# Fitting a helical minibinder to an HTH domain-containing protein

The starting design is a helical minibinder of 94 residues, and the modelling finds no reliable way to seat it on its target, an HTH domain-containing protein from Bacillota. The target sequence may represent just one domain of that protein. All structures and binding effects described here are computed, and none has been measured.

Target sequence: MISLTKRQMDILKQLLGQADYINVKQLAELYEVSERTIRYDLDFIESFLKEYDVTLIRKPGKGIYVRVK

Starting design: MSVREQARKVTAILAGWLLQQLEKIRREGFKEHAEEKHRAVVEVISYIAGVAKGDKELGKEVLKLAKRARKLNLEEVVEYLLDKLSKVYKRLRQ

The predicted pose of the binder on its target:
Amino acid sequence: MISLTKRQMDILKQLLGQADYINVKQLAELYEVSERTIRYDLDFIESFLKEYDVTLIRKPGKGIYVRVK
Amino acid sequence: MSVREQARKVTAILAGWLLQQLEKIRREGFKEHAEEKHRAVVEVISYIAGVAKGDKELGKEVLKLAKRARKLNLEEVVEYLLDKLSKVYKRLRQ
Repeated sequence: MISLTKRQMDILKQLLGQADYINVKQLAELYEVSERTIRYDLDFIESFLKEYDVTLIRKPGKGIYVRVK
Repeated sequence: MSVREQARKVTAILAGWLLQQLEKIRREGFKEHAEEKHRAVVEVISYIAGVAKGDKELGKEVLKLAKRARKLNLEEVVEYLLDKLSKVYKRLRQ
């Protein structure tokens, strides 16, 4: 029923609380899942965040960052 | 972004999400997977209370909701939070 996992909430909190990029590989290692799993989490989180004027920015080679508008 | 502004923004986003899940639970009914739903709702509101602590007044308010939620069954907590958390959410969106 509630599909948002603790992992997804933690990732959302990290993204919203940091000024710097977060590395997908680091998240995958931290939560002991594949990078593909993290990318699926981020796609879901991105769609959700659009309702709140928050943009997910993905920079190849650097990572992921959010901008609050 | 200040610690207080971050707390308010993250709280608003998570509260909005939880409210959507609560509406879904109410539409689908309280019998299927009731223990799992109840545990998840209590865990999420408790997590939100931790995030809200970055704003002292908001933190006190959300903590009160989380403490009450732990004493309620699934149907009661869904209706309680749809009433009380929605008011917090609306203020944060202003």

Each trial changes the running best, initially the starting design, and is judged against it.

## The binder's helical surfaces

Trial 1 makes Q6E in helix 1, and the predicted interaction with the target is undermined. Glutamate keeps roughly the shape of glutamine but adds a negative charge. Neither version has a dependable position on the target, so no particular contact explains the loss.

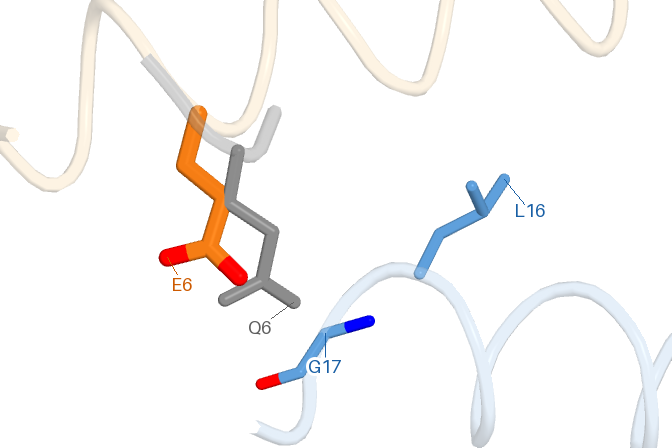
The Q6E change near target Leu16 and Gly17, with the old side chain in gray, the new one in orange and target residues in blue. These views use one predicted model apiece and draw its polar contacts as dashes; only those that persist from model to model count as bonds in the text.

In trial 2, the variant with K24E in helix 1 and K37M in helix 2 shows essentially no change in predicted affinity. One positive charge is reversed and another removed, yet the binder's placement stays uncertain. The changes are not kept.

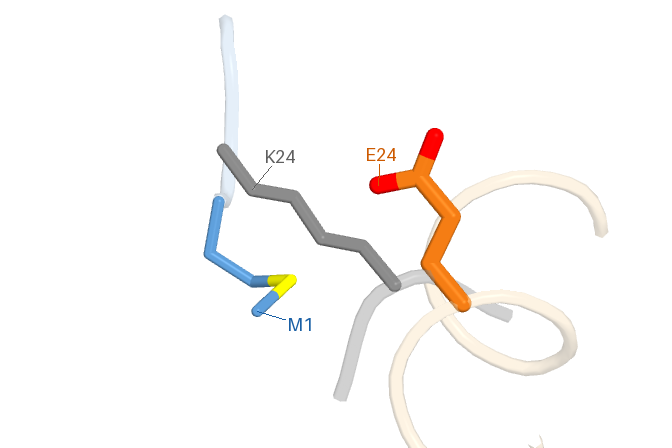
The K24E change, shown with target Met1.

Following G16F and E28D, both in helix 1, the binder of trial 3 is expected to bind less tightly. An aromatic ring appears where there was no side chain, and an acidic side chain shortens. The ring is the more drastic change, but without a trustworthy complex or separate variants, neither can be blamed.

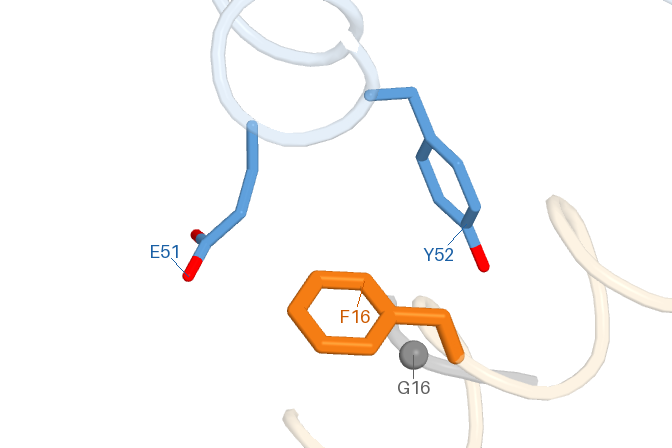
The G16F change, shown with target Glu51 and Tyr52.

Trial 4 models I13F in helix 1, and it appears to impair binding. Both residues are hydrophobic, so size or shape may matter here: phenylalanine is larger and flatter than the branched isoleucine. The binding geometry is too uncertain to confirm this.

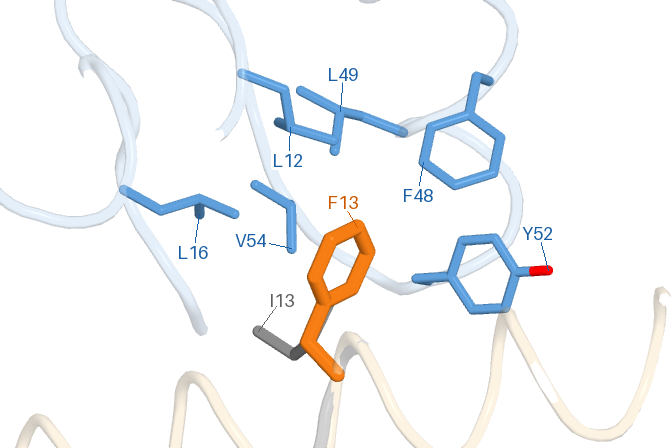
The I13F change, with the old binder laid onto the new pose, among target residues including Leu12, Leu16, Phe48 and Tyr52.

Once V10A and Y47I are made in trial 5, the computed interaction weakens. Helix 1 loses some hydrophobic surface, while helix 2 loses an aromatic ring and its hydroxyl. There are no reliable contacts to show which loss matters.

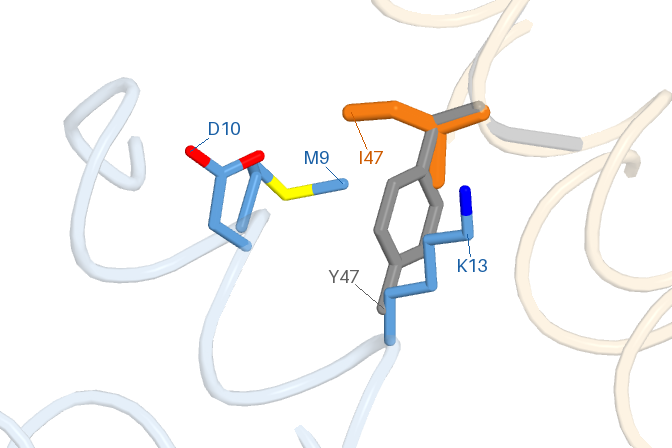
The Y47I change, with the old binder laid onto the new pose, beside target Met9, Asp10 and Lys13.

Trial 6 combines L14S with Y47V, for a predicted loss in affinity. Both side chains shrink, and serine is also less inclined than leucine to form a helix. Reduced packing or a less stable helix could contribute, although the complex remains unsettled.

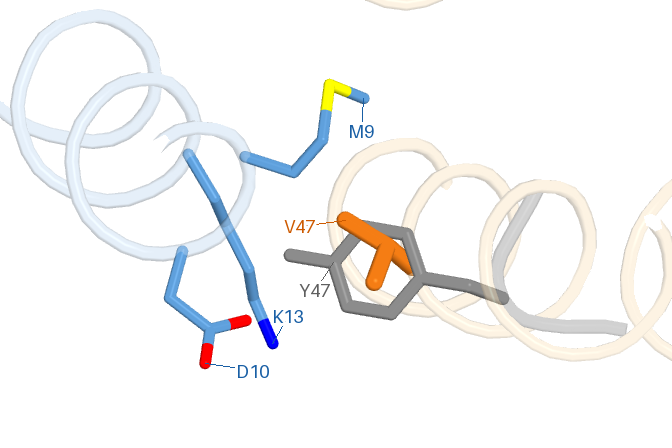
The Y47V change beside target Met9, Asp10 and Lys13.

Following K9M and V10D in trial 7, the binder is predicted to hold the target less tightly. These neighbours in helix 1 lose a positive charge and acquire a negative one. Aspartate is costly to bury and a poor helix former, but with the binder's position unresolved, these are only possible causes.

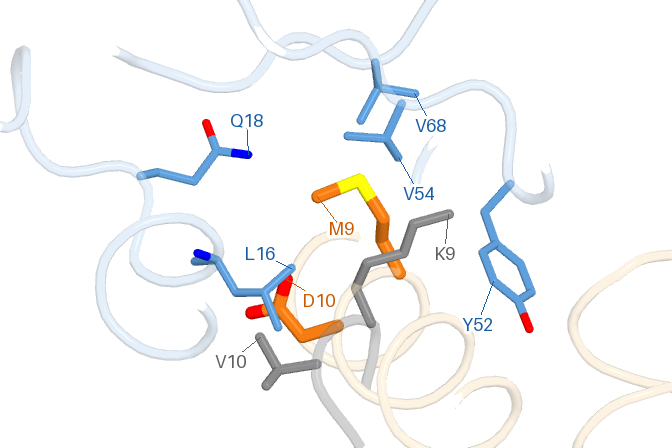
The K9M and V10D changes, shown with target Leu16, Gln18, Tyr52, Val54 and Val68.

What is modelled in trial 8 is I13V with Y47M, and the pair appears to impair binding. Valine trims a carbon from isoleucine, and methionine replaces a rigid ring with a flexible chain. Again no dependable contacts explain the result, and the starting design remains the running best.

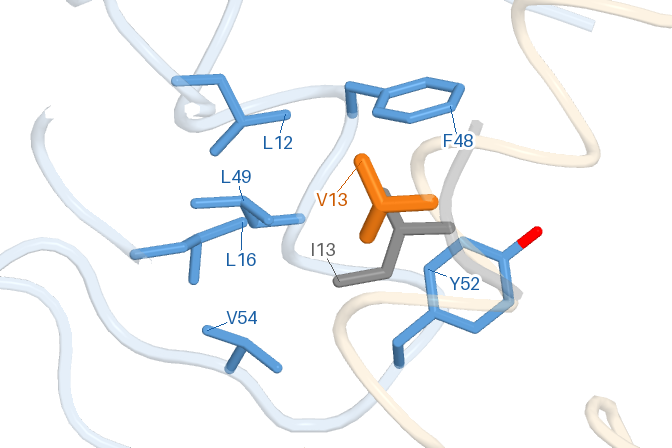
The I13V change among target residues including Leu12, Leu16, Phe48 and Tyr52.

Once trial 9 makes V44I in helix 2 and V77I in helix 4, the predicted interaction is strengthened. The binder now sits consistently enough for its contacts to be read, yet neither isoleucine keeps in touch with the target. The extra carbons may improve packing within the binder and so help present its binding surface, though that is an inference and neither change is tested alone. Both enter the new running best.

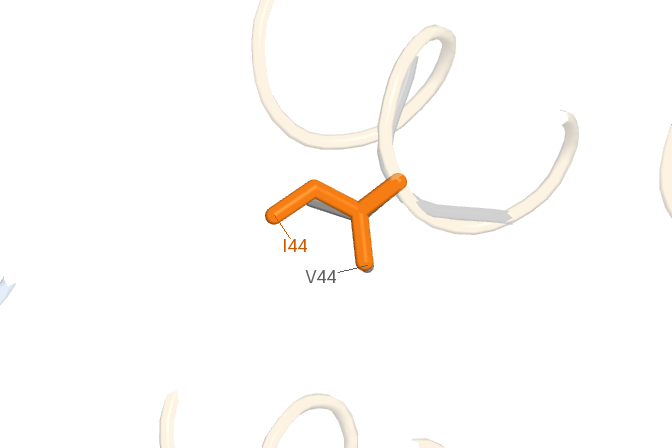
The V44I change, with the old binder laid onto the new pose and no target residue near enough to draw.

## Around the target's N-terminus and Lys13

The variant in trial 10, G16Q with Q20Y, shows a large loss in predicted affinity. In the running best, binder Gly16 only grazes target Tyr52, and binder Gln20 brushes target Met1, Ile2, Ser3 and Phe48. With both positions enlarged, the binder no longer settles reliably on the target. Crowding is a plausible cause, and would also fit the earlier loss involving G16F, but neither trial isolates position 16. The pair is dropped.

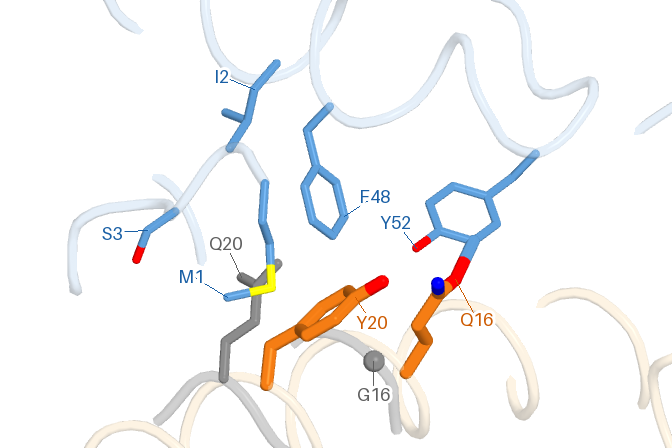
The Q20Y and G16Q changes, shown with target Met1, Ile2, Ser3, Phe48 and Tyr52.

Following I44E in trial 11, the binder is expected to bind far more tightly. Where isoleucine makes no lasting target contact, binder Glu44 forms a salt bridge with target Lys13, pairing a negative carboxylate with a positive amino group.

Contacts also appear along helix 1: binder Trp17 packs against target Lys6, binder Gln20 rests on target Ser3, and binder Gln21 hydrogen-bonds to that same serine. Because this is a single change, the gain belongs to it. A reasonable reading is that the charge pair on helix 2 steadies the whole binder in a position where helix 1 also fits better. Glu44 is carried forward alongside Ile77.

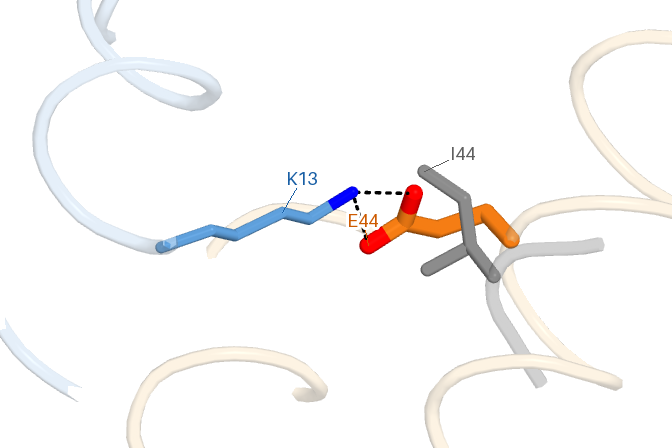
The I44E change beside target Lys13.

Trial 12 models Q21I, and it appears to weaken binding. Binder Gln21 hydrogen-bonds to target Ser3, whereas isoleucine has no polar group to do so and finds no stable contact of its own. Binder Gln20 also shifts its packing from target Ser3 to target Met1. This loop of the target seems to prefer a polar partner, and the running best keeps its glutamine.

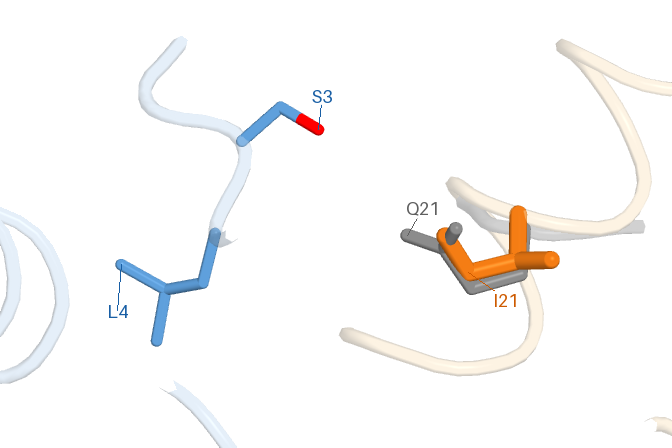
The Q21I change beside target Ser3 and Leu4.

## Helix 1 along target Met9 and Leu16

Once Q6Y and L14N are made in trial 13, the modelled interaction grows stronger. Binder Gln6 only skims target Leu16, but Tyr6 hydrogen-bonds to the backbone of that leucine and lies against target Val68. Tyrosine suits such a mixed site, offering a ring for nonpolar packing and a hydroxyl for a backbone partner.

Meanwhile, binder Leu14 packs against target Lys13, and its replacement Asn14 meets target Met9 instead. The tyrosine offers the easier explanation, but the changes arrive together and the gain cannot be divided between them. Both join the running best.

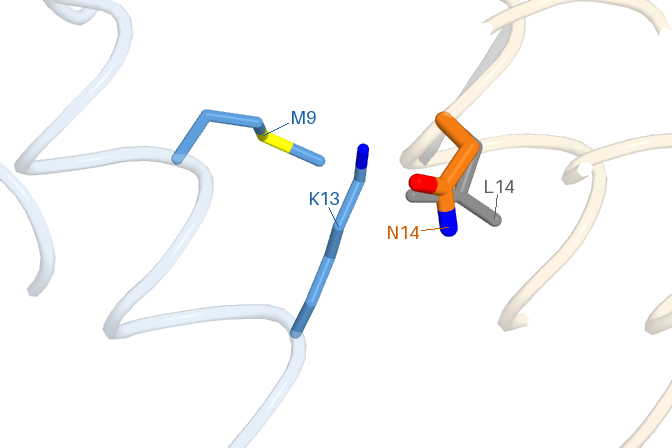
The L14N change beside target Met9 and Lys13.

## Target Lys13, Glu51 and Tyr52, and the surrounding scaffold

Trial 14 pairs Y47Q with Y89V, for a large predicted loss in affinity. Binder Tyr47 lies against target Lys13, whose long carbon chain suits an aromatic neighbour, and Gln47 exchanges that packing for a hydrogen bond. In helix 4, binder Tyr89 both packs against and hydrogen-bonds to target Tyr52, while the short Val89 maintains no target contact.

Elsewhere, binder Tyr6 loses its packing with target Val68, and binder Arg93 loses its hydrogen bond to the backbone of target Glu51. The new bond apparently cannot repay these losses, though each change's share is unknown. Both tyrosines stay.

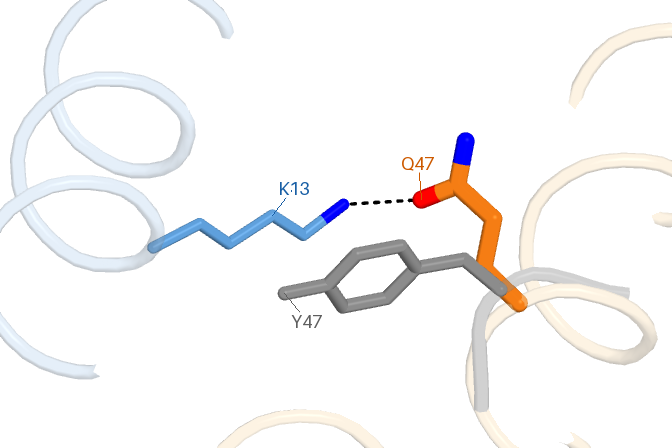
The Y47Q change beside target Lys13.

Following Q20R and Y47K in trial 15, the binder is predicted to bind far less tightly. Binder Gln20 hydrogen-bonds to the backbone of target Ile2, and both bonds to and packs against target Ser3. Arg20 keeps the backbone bond and the packing, gives up the bond to Ser3, and adds a salt bridge with target Glu51. Binder Tyr89 also gains a hydrogen bond to that glutamate.

Binder Lys47, however, replaces the tyrosine's packing with a positive charge close to target Lys13. Repulsion and the missing ring may outweigh the gains, although a cost from Arg20 cannot be excluded. A new salt bridge has to be judged with everything that accompanies it, and neither change is kept.

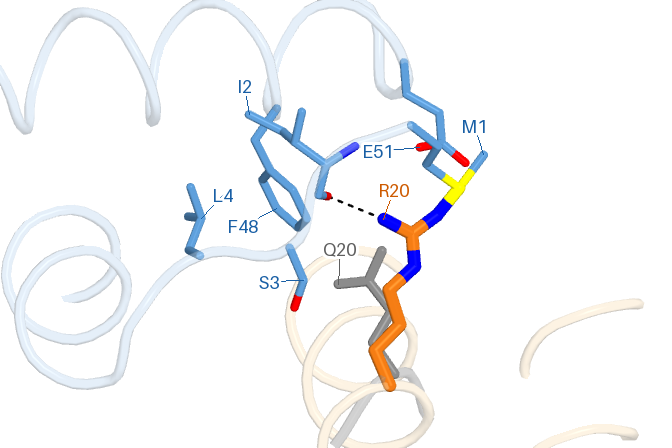
The Q20R change among target residues including Ile2, Ser3, Phe48 and Glu51.

What is modelled in trial 16 is L63K in helix 3, and it appears to leave binding about the same. Neither leucine nor lysine holds a contact with the target, which probably explains why so marked a change in chemistry matters so little. The running best keeps Leu63.

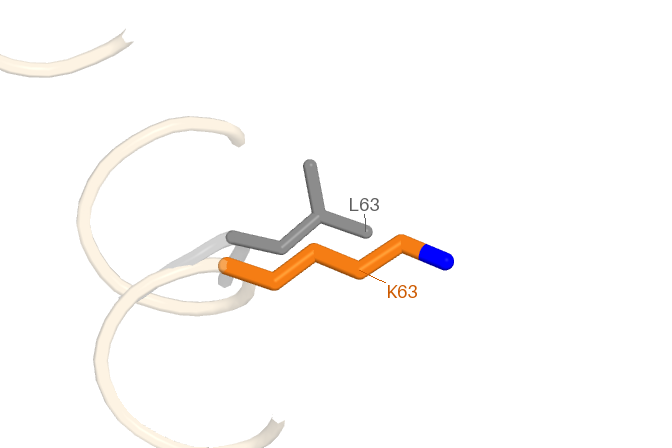
The L63K change, with no target residue near enough to draw.

## The interface as a whole

The overall best design comes from trial 13, and its predicted binding is far better than that of the start. It carries Q6Y, L14N, V44E (reached by way of isoleucine) and V77I, and its interface is modelled with confidence.

Final design: MSVREYARKVTAINAGWLLQQLEKIRREGFKEHAEEKHRAVVEEISYIAGVAKGDKELGKEVLKLAKRARKLNLEEIVEYLLDKLSKVYKRLRQ

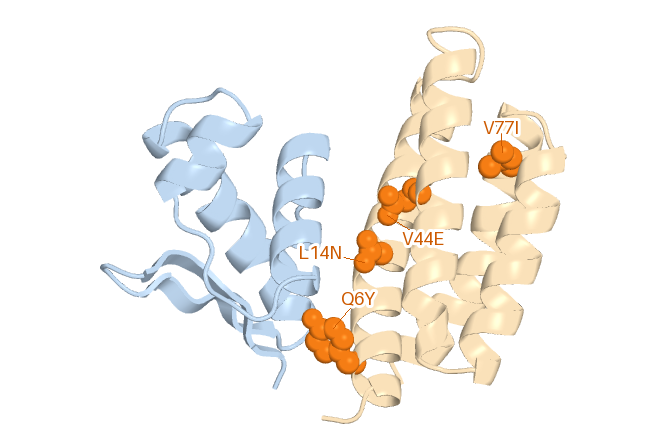
The whole final complex, with the target in pale blue, the binder in pale orange and the side chains that differ from the start as orange spheres.

The predictions favor a binder that lays helix 1 across the target's nonpolar side chains. Binder Val10 and Ile13 cover target Leu16, while binder Ala12 and Ile13 meet target Tyr52. Binder Met1, Tyr6 and Lys9 gather around target Val68, and binder Asn14 and Trp17 rest on target Met9. Side chains that combine packing with a hydrogen bond suit this surface: binder Tyr6, Lys9 and Trp17 bond to the target backbone at Leu16, Tyr52 and Leu4, respectively. Several of these preferences rest on the modelled contacts, without a trial that isolates them.

Around that helix, the predictions favor glutamines at binder positions 20 and 21 for the target's N-terminal loop. Target Lys13 is best served by an acid at binder position 44, the clearest single gain, and a tyrosine at 47. Every variant lacking that tyrosine fares worse, though each carries another change. On helix 4, binder Tyr89 supplies a ring and a hydrogen bond for target Tyr52, and binder Arg93 a positive charge for target Glu51.

The single changes argue against glutamate at binder position 6, phenylalanine at 13 and isoleucine at 21. More tentatively, the paired changes suggest avoiding extra bulk at 16 and 20, a positive charge at 47 and a short side chain at 89. Overall, the predictions favor closely fitted nonpolar packing along helix 1, hydrogen-bond partners at its edges, and opposite charges facing target Lys13 and Glu51.